Side-chain swaps in a nanobody against dihydroneopterin aldolase

The target was dihydroneopterin aldolase from Betaproteobacteria.

Target sequence: MDIIFLKEFRIKTLIGIYPWERKIPQTIELNIEIALPSRQAGMSDRIEDALDYSQVVHRINAILDQQHFSLLEALTENIAQMILIEFDSPWVKISAAKLDVIPGVKQLGICIERSQS

Starting nanobody, numbered sequentially along the chain: QWQLVESGGGLVQAGGSLRLSCTASGFFIYNYYTGWYRQTAGNEREWVAFISDYGETTYADSVKGRFTISRDNAKNTVYLQMNSLKPEDTAVYYCATKVNKPRGVKIYWGQGTPVTVSS

In silico complex, binder last:
């Protein structure tokens, strides 16, 4: 299974349940693995056969600009389902973490794995 | 796998009301334009009402003022409240979600729910 990955993708977004979290953007770090729908792009060398990872980034930014999530679980689930449906990916793995929010803990986050069934 | 499931159709007398529901699974309905089309025998599907990802609503002229589209994001459900129904509203009503894909817009359809308005 061939995978495109986005590592250490940092973005500022409103995230959390506390009043200050709803007003002050926090940096989250995304790590995303996306299964390619086919090997066709590697076989054909044609751009129309490739998964366009720049559009994945664009769509993630659009979701986070439009939706203000309370839970990392909801944020990651929304992004996972978007990738599966809009990019026809059979499988995606996403982690999302808040950075430096607890003394001694560098990252606090969630990791999910989803597939089209 | 994505799925749209309609409910709420049936038989109603002219002047009556029905509320249609469309529940999505496999994607979040509020990320996309979602709404309703209807089809009578021998004709193409015609759009009825849509609600945008921002919640803005649009209606066909033939239903404006009588139908109201709304959305419950927590239930992943879109509703069509149909009031002051007329016999010409008789059709199979289809839930539709428009998804932008690399090769263009894909419309995801439900199975349809029949509505019959008797005089």
């Amino acid at each position: 299974m061939d995978i495109i990955f986005l590592k250490e993708f940092r973005i500022k977004t409103l995230i959390g349940i506390y009043p200050w979290e709803r007003k002050i953007p926090q940096t989250i770090e995304l790590n995303i693995e996306i299964a390619l729908p086919s090997r066709q792009a590697g076989m054909s060398d044609r751009i129309e056969d490739a998964l366009d990872y720049s559009q994945v980034v664009h769509r993630i930014n659009a979701i986070l600009d439009q939706q203000h999530f309370s839970l990392l679980e909801a944020l990651t689930e929304n992004i996972a389902q978007m990738i599966l449906i809009e990019f026809d990916s059979p499988w995606v793995k996403i982690s999302a973490a808040k950075l430096d929010v607890i003394p001694g803990v560098k990252q606090l986050g969630i990791c999910i794995e989803r597939s089209q069934s | 796998q994505w799925q749209l499931v309609e409910s709420g159709g049936g038989l109603v007398q002219a002047g009556g009301s029905l509320r249609l529901s469309c529940t999505a699974s496999g994607f979040f309905i509020y990320n996309y334009y979602t709404g309703w089309y209807r089809q009578t025998a021998g004709n193409e599907r015609e759009w009825v009402a849509f609600i945008s990802d921002y919640g803005e609503t649009t209606y066909a002229d033939s239903v404006k003022g009588r139908f109201t589209i709304s959305r419950d994001n927590a239930k992943n459900t879109v509703y069509l409240q149909m009031n002051s129904l007329k016999p010409e509203d008789t059709a199979v009503y289809y839930c539709a979600t428009k998804v932008n894909k690399p090769r263009g817009v894909k419309i995801y359809w439900g199975q349809g729910t029949p509505v019959t308005v008797s005089s």

Every structure and every effect on binding described here was predicted by computer, and none was measured.

The first mutant, F27D in the nanobody's CDR1, was predicted to bind more weakly than the starting design, which remained the parent. F27 had rested against the target's I85, and with aspartate there the complex could not be modelled reliably. A negative charge was probably a poor neighbour for that hydrophobic side chain.

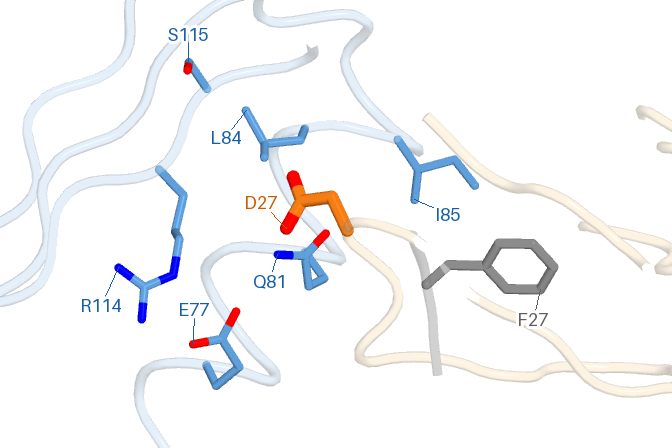
F27D laid onto the parent's pose, with the old side chain in gray, the new one in orange and target residues, including Q81, L84 and I85, in blue. Throughout, dashed lines are the polar contacts of just the one model drawn; only those that persist from model to model count as bonds in the text.

G26S, one position earlier in CDR1, was expected to enhance affinity. Serine only grazed the target's Q81, as glycine had, but the nanobody's framework residue W2 now packed against target I85. Serine is less flexible than glycine, so it may have helped indirectly by steadying the loop. This mutant became the parent.

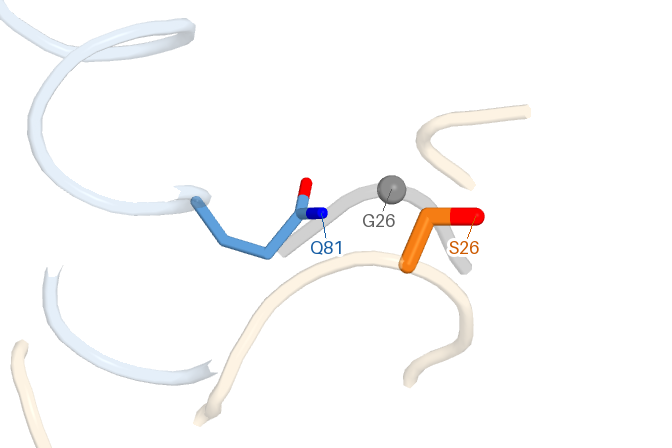
G26S beside the target's Q81.

In CDR3, V105L was predicted to be deleterious and was dropped. Neither valine nor leucine made lasting contact with the target, yet the nanobody's Y54 lost its hydrogen bond to target Q66. The contacts did not explain how the swap reached that far.

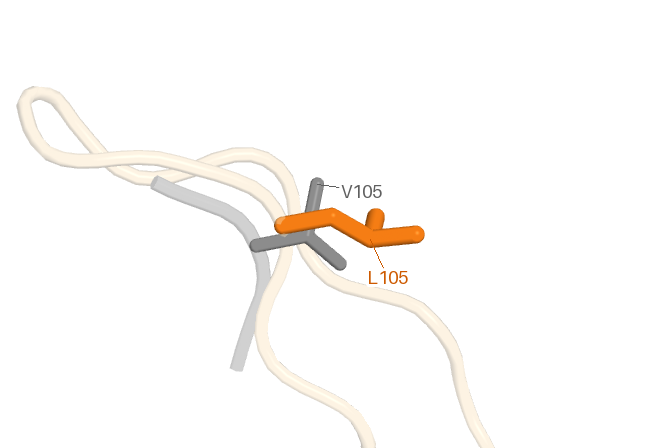
V105L, with no target residue near enough to be drawn.

The CDR1 swap F28L was expected to reduce affinity sharply. The parent's phenylalanine lay against E77, N78 and Q81 on a target helix, whereas the leucine mutant had no dependable binding pose. Leucine is also hydrophobic, which suggested that this polar patch needed the breadth and flat face of the ring. F28 stayed.

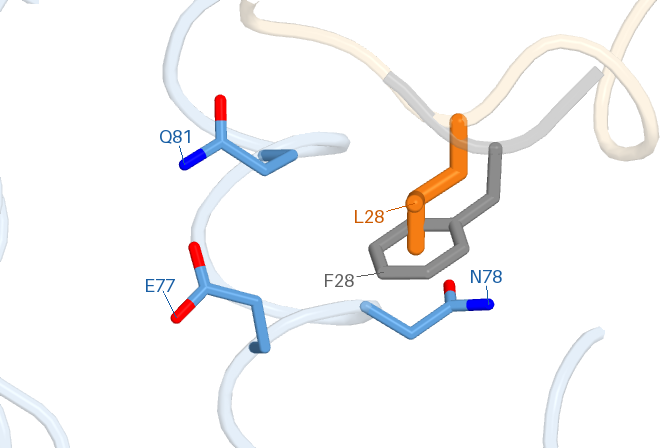
F28L with target residues E77, N78 and Q81.

Y108L, in CDR3, was predicted to be neutral. Tyrosine had packed against the target's I85, which leucine only brushed, and the nanobody's V99 lost its contact with target E86. Those contacts apparently contributed little, but with nothing gained the parent kept its tyrosine.

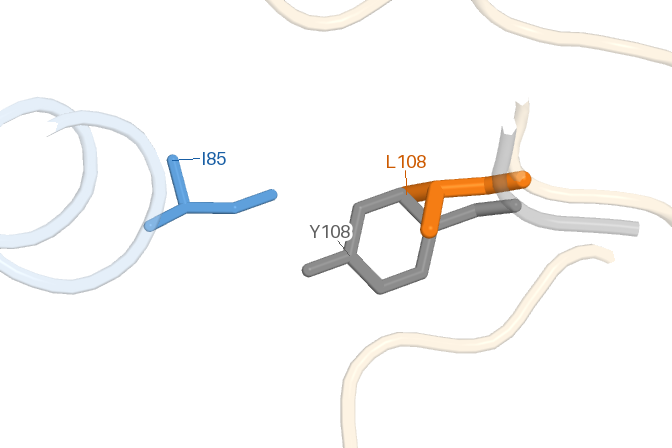
Y108L next to the target's I85.

With P102Y in CDR3, the nanobody was predicted to bind more weakly. Proline had skimmed the target's E86 and D88, while tyrosine packed against target F87, and the nanobody's K101 gained contact with E86. However, nanobody residues W2, N31 and V99 lost their packing on target I85, I63 and E86, respectively. Fitting the larger ring, or losing proline's stiffness, may have unsettled the wider interface. The swap was not kept.

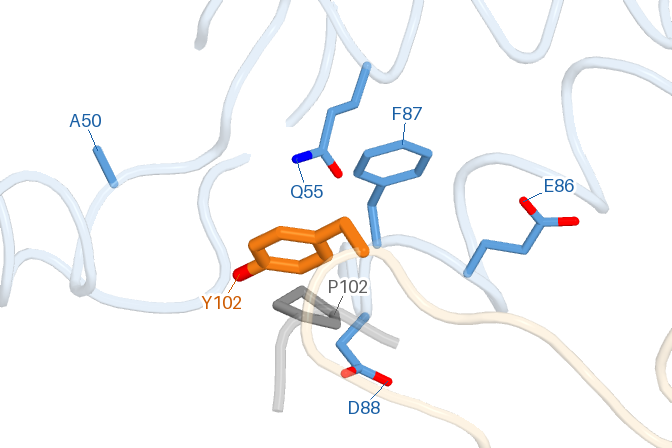
P102Y among target residues including E86, F87 and D88.

Back in CDR1, Y32P was predicted to be strongly deleterious and was discarded. Y32 had both packed against the target's E86 and hydrogen-bonded to it, and the proline mutant yielded no trustworthy complex. Proline has neither the reach nor the hydroxyl for that interaction, and it may also have distorted the backbone.

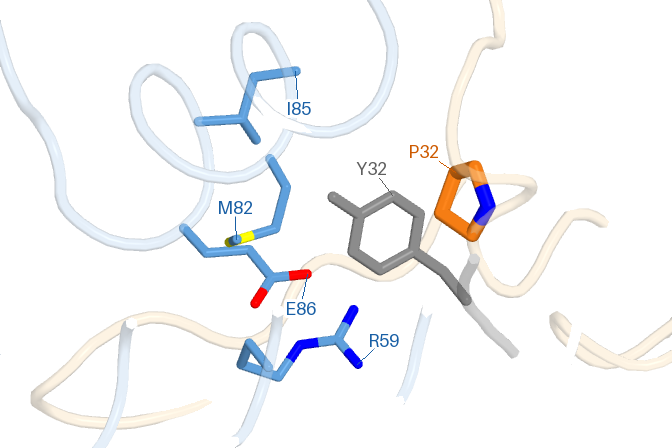
Y32P with the target's R59, M82, I85 and E86.

The CDR2 swap D53Q was expected to leave affinity about the same. Aspartate had made only glancing contact with the target's Q66, and the glutamine residue formed a backbone hydrogen bond to it. In CDR3, K101 gained packing on target D88, and R103 formed a salt bridge with target D49. The added contacts brought no evident benefit, and the parent was unchanged.

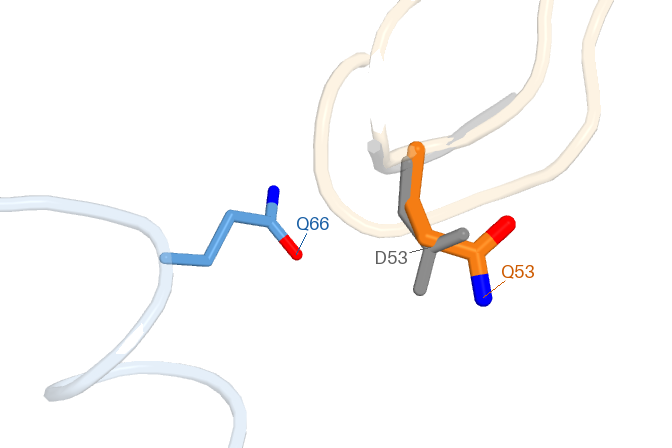
D53Q beside the target's Q66.

Y32F, in CDR1, was predicted to bind much more weakly. This swap kept the ring and removed only the hydroxyl, yet the nanobody could no longer be placed on the target with confidence. Together with the proline result, that pointed to the hydrogen bond with target E86 as the likely reason tyrosine mattered, since a carboxylate is an excellent acceptor for a phenolic hydroxyl. Y32 was retained.

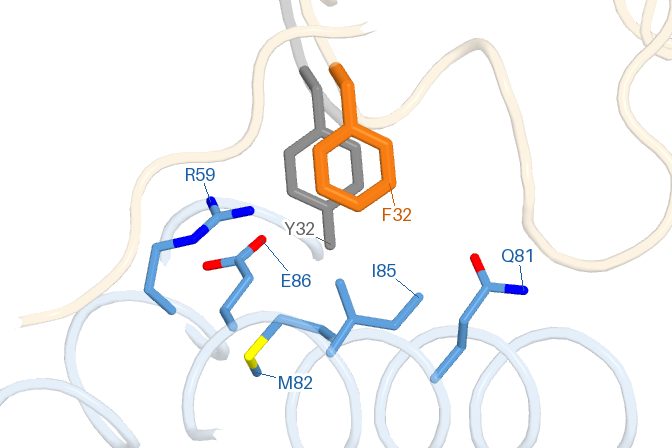
Y32F with target residues including R59, M82 and E86.

A large reduction in affinity was expected from D53Y in CDR2, so it was set aside. Where aspartate had lightly touched the target's Q66, tyrosine left the binding pose uncertain. Because the uncharged glutamine had been tolerated, the bulk of the ring was a likelier cause than the loss of charge.

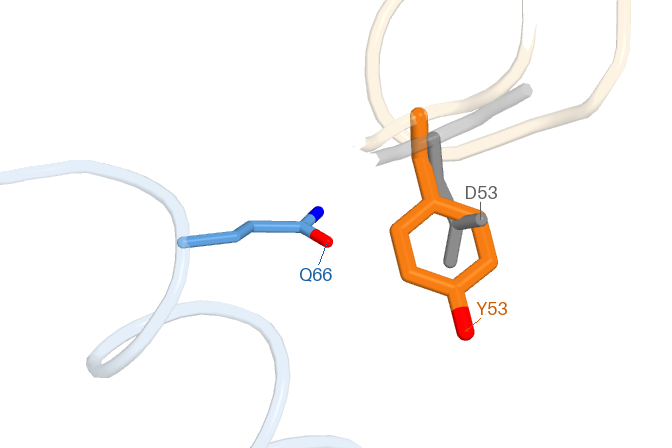
D53Y near the target's Q66.

K101H, in CDR3, was expected to reduce affinity. The lysine had donated a hydrogen bond to the backbone of target I85 and formed a salt bridge with target D88. Histidine made only faint contact with I85, E86 and D88, and the nanobody's N31 lost its packing on target I63. Shorter and mostly uncharged, histidine probably could not serve this acidic spot at the end of a helix. The parent kept lysine.

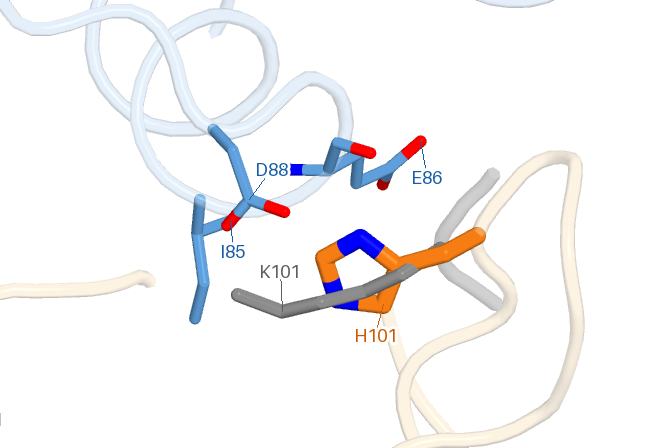
K101H with the target's I85, E86 and D88.

At the same position, K101S was predicted to be strongly deleterious and was also dropped. No reliable pose emerged for this mutant. Serine is small and neutral, so it presumably could replace neither the lysine's bond to the target backbone at I85 nor its charge pairing with target D88.

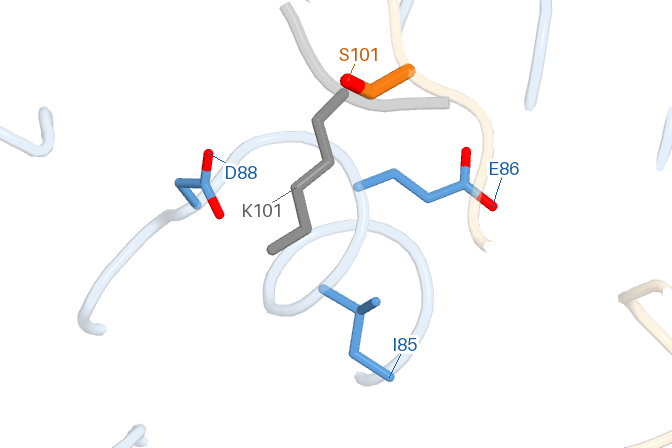
K101S alongside target residues I85, E86 and D88.

D53P, in CDR2, was predicted to bind more tightly and became the new parent. Proline packed against the target's Q66, which aspartate had hardly reached, and the neighbouring nanobody residue Y54 moved its hydrogen bond from target Q66 to D65. A compact, rigid ring may have shaped the loop to fit this surface in a way that flexible glutamine and bulky tyrosine could not.

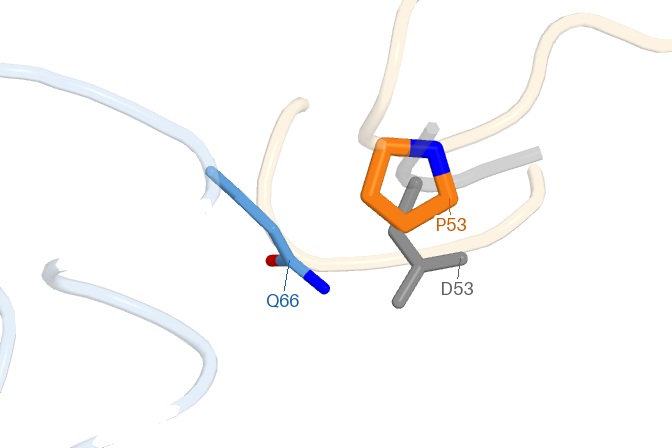
D53P next to the target's Q66.

On this parent, the CDR1 swap F27S was predicted to be neutral and was not carried forward. Phenylalanine's packing on target I85 gave way to slight contact with target Q81 and I85. The ring therefore seemed dispensable, which suggested that F27D had suffered mainly from its charge, although the two swaps were made in different parents.

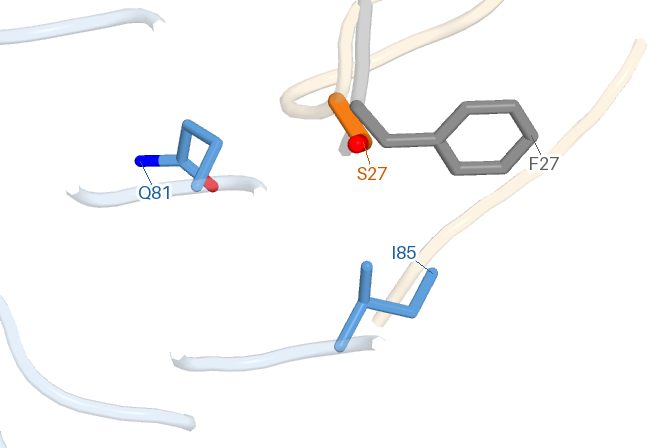
F27S with the target's Q81 and I85.

Y30S, also in CDR1, was predicted to be beneficial. Tyrosine had lain against the target's Q67 and hydrogen-bonded to its N78. Serine instead hydrogen-bonded directly to Q67, and the nanobody's K101 added packing on target I85. A small polar side chain may have suited the glutamine in this target loop and let the nanobody seat more snugly. The mutant took over as parent.

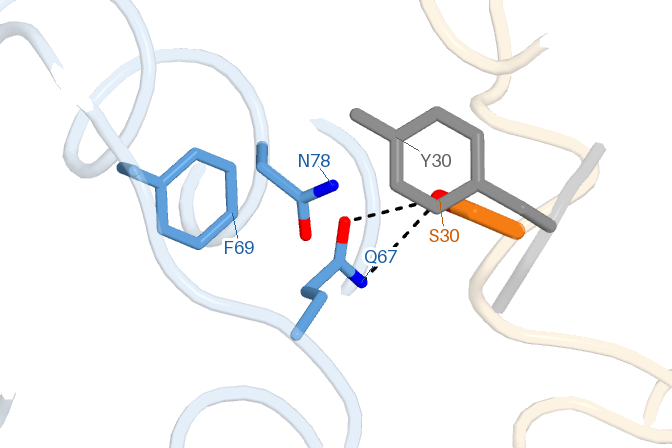
Y30S among target residues Q67, F69 and N78.

Made again in the CDR3 of this parent, K101S was expected to reduce affinity and was rejected. Serine packed against target E86 but gave up lysine's hydrogen bond and packing at target I85, along with the salt bridge to D88. The nanobody's P102 gained contact with target Q55, while its V99 lost contact with I85. The penalty was milder than before, perhaps because the changes in CDR1 and CDR2 helped hold the complex in place.

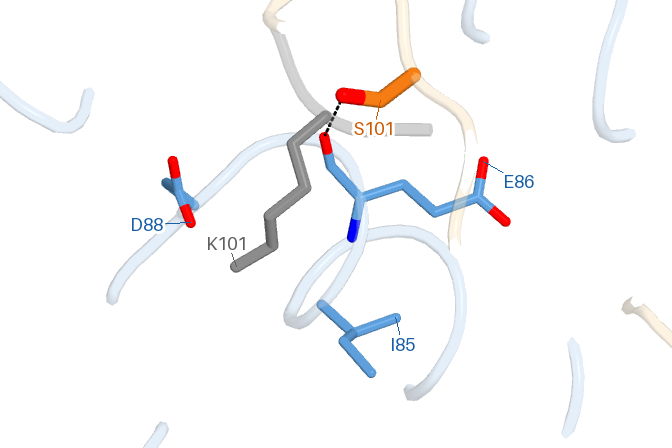
K101S in the later parent, with the target's I85, E86 and D88.

The best design overall was G26S/Y30S/D53P. It was predicted to bind much more tightly than the starting nanobody, and its interface was modelled with confidence.

Final sequence: QWQLVESGGGLVQAGGSLRLSCTASSFFISNYYTGWYRQTAGNEREWVAFISPYGETTYADSVKGRFTISRDNAKNTVYLQMNSLKPEDTAVYYCATKVNKPRGVKIYWGQGTPVTVSS

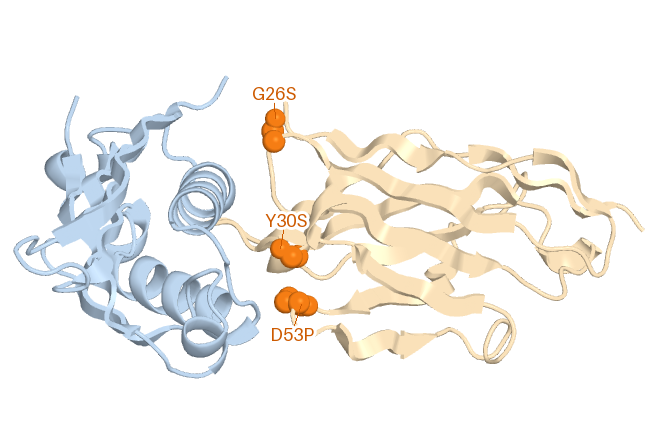
The whole final complex, with the target in pale blue, the nanobody in pale orange and the side chains changed by G26S/Y30S/D53P as orange spheres.

Taken together, the predictions favored a binder anchored by F28, Y32 and K101. Position 28 called for a broad aromatic ring against the target's E77, N78 and Q81. Position 32 called for a tyrosine able to hydrogen-bond to target E86, and position 101 for a long, positive side chain reaching both the backbone of target I85 and the carboxylate of D88. Around these anchors, compact residues were favored: serine at 26, serine at 30 to bond with target Q67, and proline at 53 to pack against target Q66.

The nanobody's rings at 27 and 108, both on target I85, could each be replaced at little predicted cost. The predictions argued against aspartate at 27, tyrosine at 53 or 102, and leucine at 105. Above all, they argued against trimming the anchors, even by swaps as conservative as F28L or Y32F.